Q: The target is a YdhG-like domain-containing protein from Mucilaginibacter, possibly a single domain of it.

Target sequence: MSAKKVKFETVDEYISAFPQTIRETLEKVRHTIQKTAPDALETISYQIPAFTYGRVMLYFAAYKNHYSLTIPHPGKVLETFKDELSVYDISKSTIRFPIDHPFPFDLLASISRFRMEECREK

Starting nanobody, numbered sequentially along the chain: QVQLQESGGGLVQAGGSLRLSCAASGSTFDEFIWTWYRQAPGKQREWVATMPSEFIKFYASSVEGRFTLSRDNAKNTVYLQMNSLKPEDTAVYYCNLRSFGGDYWGQGTQVTVSS

Predicted starting complex, target first:
Amino acid sequence: MSAKKVKFETVDEYISAFPQTIRETLEKVRHTIQKTAPDALETISYQIPAFTYGRVMLYFAAYKNHYSLTIPHPGKVLETFKDELSVYDISKSTIRFPIDHPFPFDLLASISRFRMEECREK
Amino acid sequence: QVQLQESGGGLVQAGGSLRLSCAASGSTFDEFIWTWYRQAPGKQREWVATMPSEFIKFYASSVEGRFTLSRDNAKNTVYLQMNSLKPEDTAVYYCNLRSFGGDYWGQGTQVTVSS
């Protein structure tokens, strides 16, 4: 309903707005998803980066104290990776990764691969 | 469920300052996108400023340099500091909060800038 008024047109613009260390992690997050889901399209949605394949595959973002990964319904990501995700704060399909801990790129790759297959199957 | 309450409006002389607050209750956290809009009598609602995160703030060209967004996540509150106010800034100011689960609006707070 609201007209698009917010200023990021690209993921490059979004990432470049951050301090260097956050930017580096966001680029690695972006790269990991691109390699794992090469058919997904990268865009800005809700003023944060998103990857889509027919529907939203996932969103990712950075905040003051954490990174977020959001996997919209429907899907079984949270159920499937329950054990691996047990150490993270999760609510409403958003997984939160503390900035003061190493980001789990291998887990991100596994989640992205799984979620990409969900989006292909519909 | 999120409920928003704006405050801090009032009457001020041109050149003066006001700080608007938008407090959210219910369920909130630092991932929400906070936007201020304003609507002058007889005009369409216009975008003023957006804060997608603590690192990122956008302003309409008509207010850039004069208005500043900030947030206090512990209080679930966003502030709009309005300096160097002009009569053209007279409007009802609305706070909008967007998340994946919804799009929430406050009732607005009146700002009146006399010349």

A: All structures and effects on binding here are computed, not measured.

Q: With S53R in CDR2, is the nanobody predicted to hold onto the target as well as before?

A: No, it is predicted to hold on less well. The small serine rests against the target's Y63, and with arginine the model cannot place the binder confidently. A long, charged side chain may not fit there. The starting design remains the baseline.

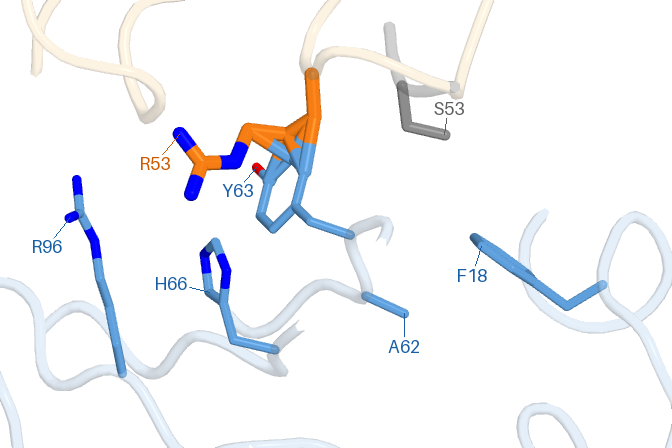
S53R near the target's Y63, H66 and R96, with the old side chain gray, the new one orange and target residues blue. These views use one predicted model apiece and draw its polar contacts as dashes; a bond that most other predictions lack is treated as absent in the text.

Q: Does the design with E31Y in CDR1 and F100L in CDR3 retain less predicted affinity than the baseline?

A: Yes, it retains less, and its placement is uncertain. The binder's E31 forms a salt bridge with the target's R96 and a hydrogen bond to H66, while F100 lies against the target's Y46, I48, Y59 and T70. Tyrosine gives up the charge and leucine the aromatic ring, so either could be responsible. Neither is kept.

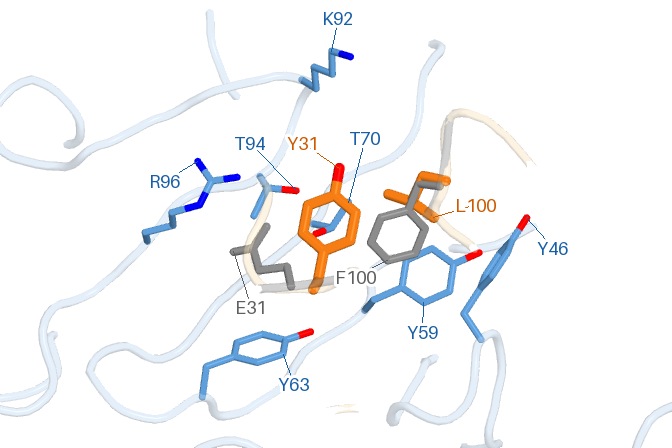
E31Y and F100L, laid onto the earlier design's pose, with the target's Y46, Y59, Y63 and R96.

Q: Is F29Y, in CDR1, expected to strengthen binding?

A: Yes, predicted binding strengthens, and F29Y joins the baseline. The phenylalanine only grazes the target's R96, and the tyrosine has no consistent contact. The binder's D30 now meets the target's H66, while its I33 loses touch with the target's Y46. The added hydroxyl may shift the loop, but the contacts do not clearly explain the gain.

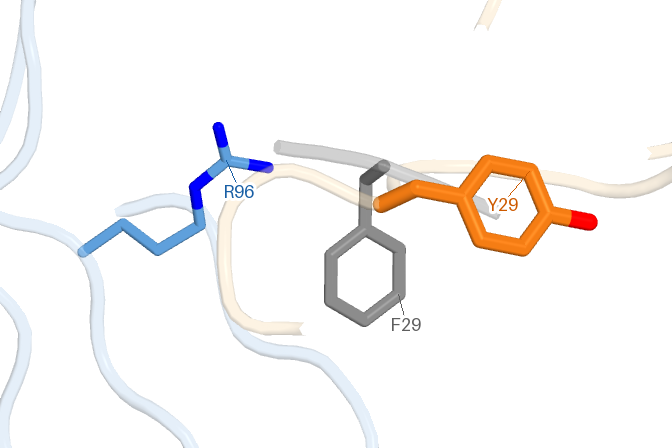
F29Y with the target's R96.

Q: With I33V in CDR1 and R98H in CDR3, does the modelled binder hold on as well as before?

A: Yes, about as well. The shorter valine only brushes the target's Q47, which isoleucine sits against, and histidine takes over arginine's contact with the target's Y46. Both positions seem to have some latitude, though opposing effects could cancel. The baseline is unchanged.

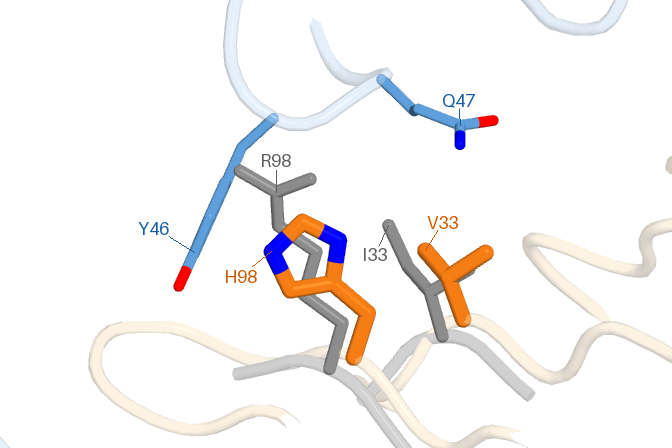
I33V and R98H with the target's Y46 and Q47.

Q: Does combining S53F with F100M leave less predicted affinity?

A: Yes, far less, and no reliable binding arrangement emerges. A bulky ring replaces the serine beside the target's Y63, and a flexible chain replaces the ring against the target's Y46 and Y59. Crowding at the first site or a looser fit at the second could explain it. Both are dropped.

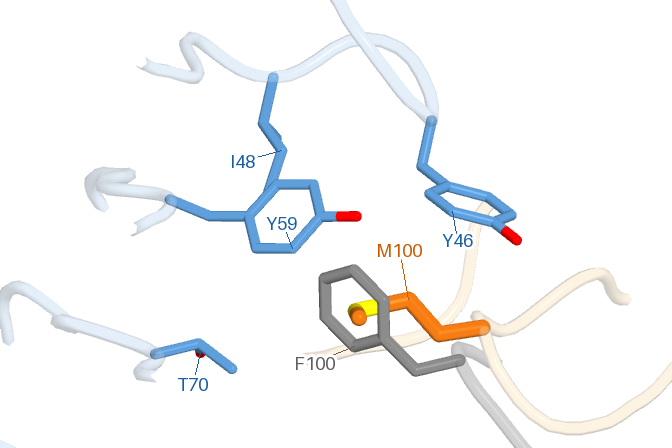
F100M with the target's Y46, I48, Y59 and T70.

Q: Does F55I, in CDR2, strengthen computed binding?

A: No, computed binding gets much weaker, with no trustworthy pose. The binder's F55 nestles among the target's F18, P19, I22, Y63 and K64. Isoleucine is also hydrophobic, but shorter and branched, so this patch probably needs the reach and flat face of a ring. F55 stays.

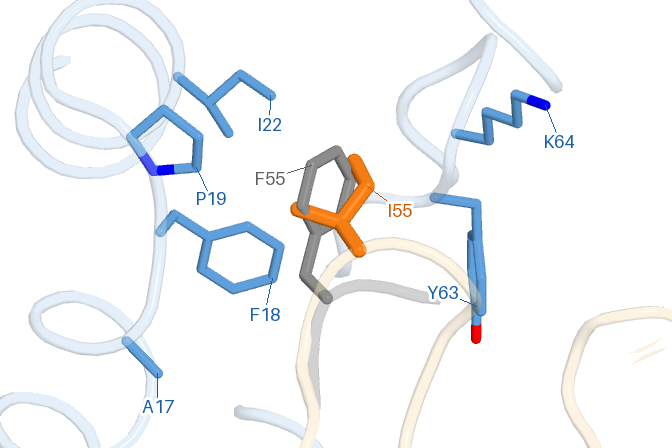
F55I among the target's F18, P19, I22, Y63 and K64.

Q: Is the E31N design predicted to keep its hold on the target?

A: No, its predicted hold is far weaker, and its position is unresolved. Besides bonding to the target's H66 and R96, glutamate lies against Y63 and T94. Asparagine can form hydrogen bonds but is shorter and neutral, which suggests that polarity alone is not enough. It is not kept.

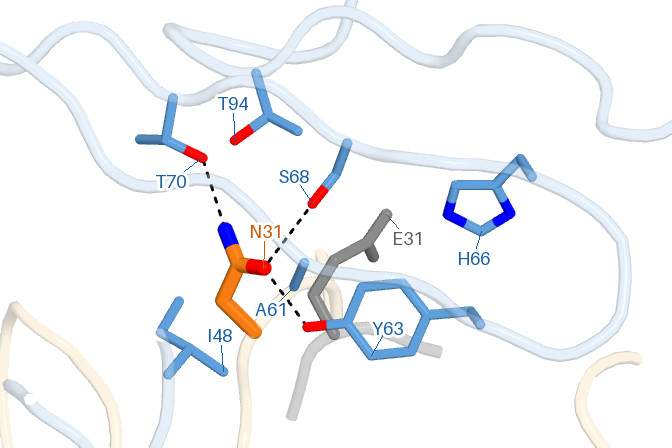
E31N with the target's Y63, H66, S68 and T94.

Q: Does E31L retain less computed affinity than the baseline?

A: Yes, far less, again without a dependable pose. Leucine offers a nonpolar surface for the target's Y63, but can neither hydrogen bond to H66 nor pair with R96. Tyrosine, asparagine and leucine all lack the carboxylate, which is the likely requirement. E31 stays.

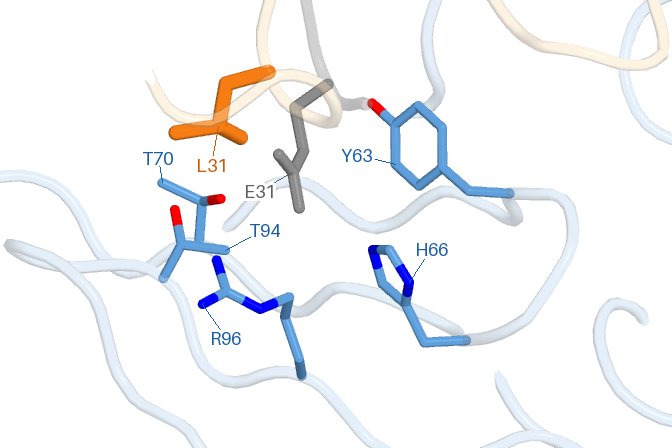
E31L with the target's Y63, H66, T94 and R96.

Q: Are D30G in CDR1 and S99P in CDR3 together expected to strengthen binding?

A: No, predicted binding is much weaker, and the model settles on no clear placement. Glycine removes the side chain touching the target's H66 and loosens the backbone. Proline constrains the backbone where serine only skims the target's Y46. Either might disturb its loop, and both are set aside.

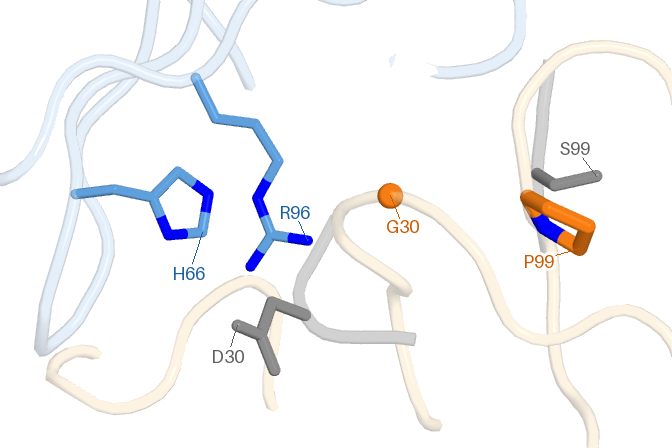
D30G and S99P, laid onto the earlier design's pose, with the target's H66 and R96.

Q: With S53E and Y59H, both in CDR2, does the modelled binder hold on as well?

A: No, far less well, and its pose is in doubt. The binder's Y59 has no regular target contact, whereas S53 sits against the target's Y63. Every larger residue tried at 53 comes with a predicted loss, which suggests limited room, although Y59H could contribute indirectly. The baseline stands.

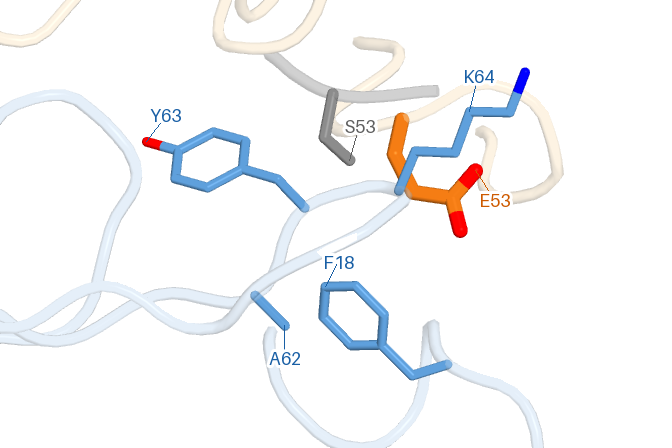
S53E with the target's F18, A62, Y63 and K64.

Q: Does the design with D30I and S99G retain less predicted affinity?

A: No, it holds more, and both replacements enter the baseline. Isoleucine keeps aspartate's contact with the target's H66 and also reaches Y63, plausibly because a nonpolar side chain suits those ring faces. Glycine, like serine, hardly meets the target's Y46. The binder's E31 adds a hydrogen bond to the target's S68, and its I33 regains Y46. The credit cannot be divided between the two replacements.

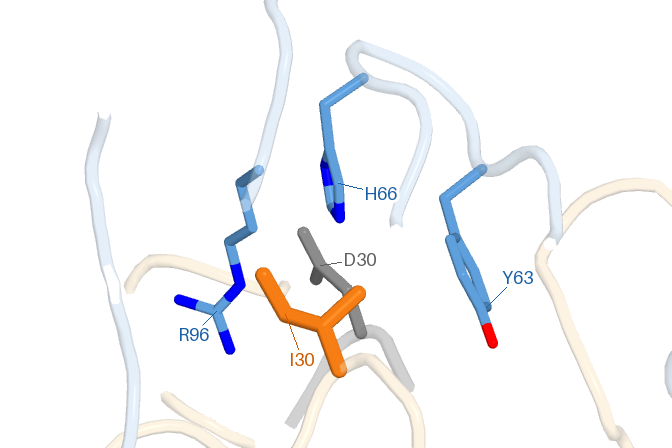
D30I with the target's Y63, H66 and R96.

Q: Does F58L, in CDR2, strengthen predicted binding?

A: No, predicted binding gets weaker. Phenylalanine touches the target's V6 and F8, while leucine keeps only V6. Losing the contact between the two aromatic rings is the likely cost, so F58 stays.

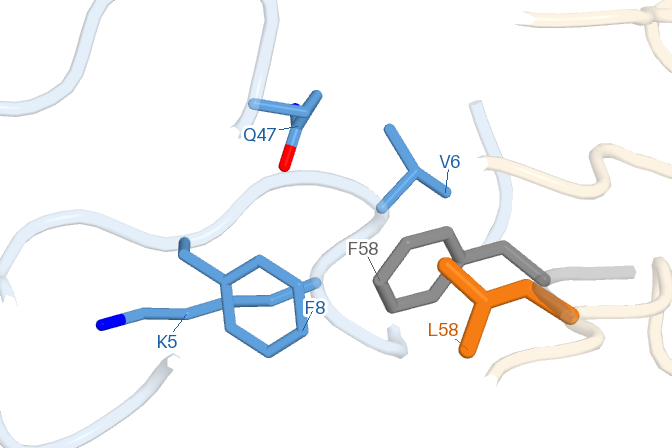
F58L with the target's K5, V6, F8 and Q47.

Q: With I56Y in CDR2 and G99I in CDR3, is the binder expected to hold on as before?

A: No, its expected hold is far weaker, with no convincing placement. The binder's I56 fits against the target's F8, Y14 and F18, where tyrosine may be too large. Isoleucine at 99 adds bulk and restricts the backbone near the target's Y46. Either could be the cause, and neither is kept.

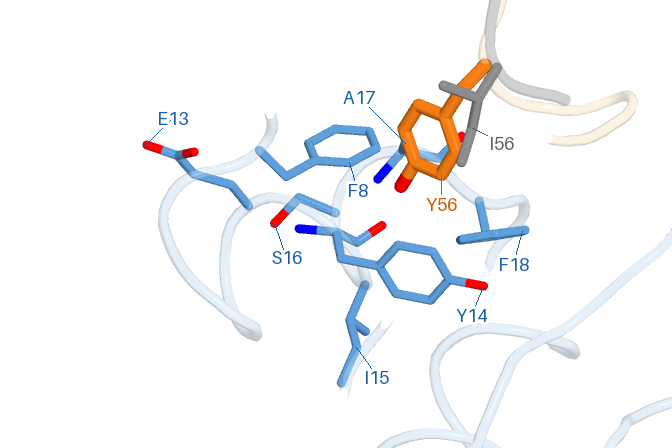
I56Y, laid onto the earlier design's pose, with the target's F8, Y14, A17 and F18.

Q: Does F100H retain less computed affinity than the baseline?

A: Yes, far less, and the binding arrangement becomes uncertain. Histidine keeps a ring but is smaller and more polar, probably a poor match for the surface formed by the target's Y46, I48, Y59 and T70. Together with the leucine and methionine designs, this suggests a need for a large, nonpolar ring. F100 stays.

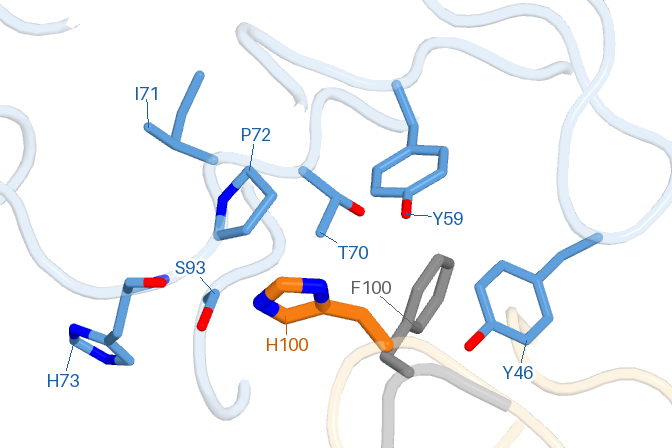
F100H with the target's Y46, Y59 and T70.

Q: Is P52V, in CDR2, predicted to strengthen binding?

A: Yes, predicted binding is much stronger, and P52V joins the baseline. Valine touches the target's Q47 just as proline does. The new contacts lie elsewhere: the binder's I56 reaches the target's A17, and its R98 meets the target's Y46. Releasing proline's backbone constraint may let the binder seat itself better.

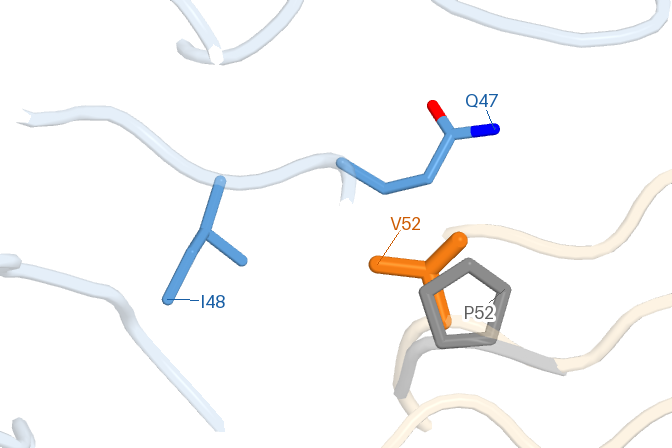
P52V with the target's Q47 and I48.

Q: With I30D and F58L, does the modelled binder hold on as well as the baseline?

A: No, far less well, so neither is kept. Aspartate still touches the target's Y63 and H66, but leucine only grazes the K5 to K7 stretch that phenylalanine covers, and loses F8. The binder's E31 loses its hydrogen bond to the target's S68, and its I33 leaves Y46. The binder's E54 trades a hydrogen bond to the backbone of the target's K64 for a salt bridge, and its Y29 gains the target's S91 and K92, evidently without compensating. F58L alone is already unfavorable on an earlier baseline, so aspartate's share is unclear.

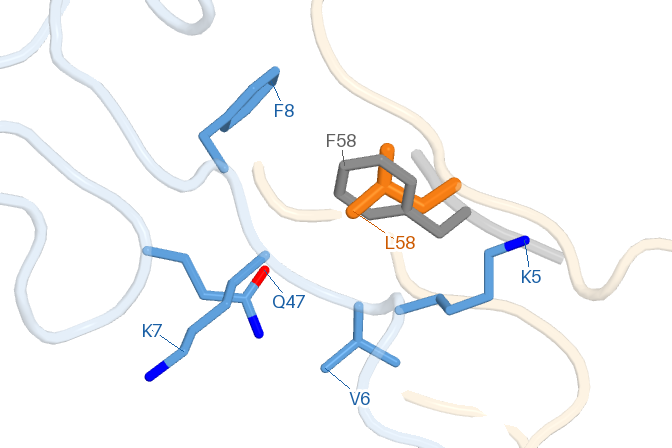
F58L with the target's K5, V6, K7, F8 and Q47.

Q: Which design is best overall?

A: The one carrying F29Y, D30I, P52V and S99G. It is predicted to bind far better than the start, with a confidently modelled interface.

Its sequence: QVQLQESGGGLVQAGGSLRLSCAASGSTYIEFIWTWYRQAPGKQREWVATMVSEFIKFYASSVEGRFTLSRDNAKNTVYLQMNSLKPEDTAVYYCNLRGFGGDYWGQGTQVTVSS

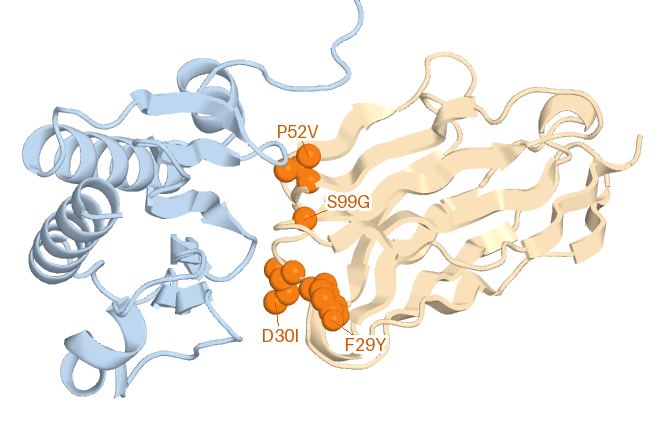
The whole final complex, with the target pale blue, the binder pale orange and side chains that differ from the start as orange spheres.

Q: What does this target want from a binder?

A: The predictions favor glutamate at binder position 31, pairing with the target's R96 and hydrogen bonding to H66 and S68. They also favor phenylalanine at 55 against the target's F18, P19, I22 and Y63, at 58 against K5 through F8, and at 100 against Y46, I48, Y59 and T70.

Around these, they favor a small serine at binder position 53, valine over proline at 52 and tyrosine at 29. Isoleucines at 30 and 56 and glycine at 99 also feature, though these are never varied alone.

They argue against removing the charge at 31, replacing those phenylalanines with smaller or more polar residues, and adding bulk at 53. More tentatively, they disfavor tyrosine at 56 and proline or isoleucine at 99.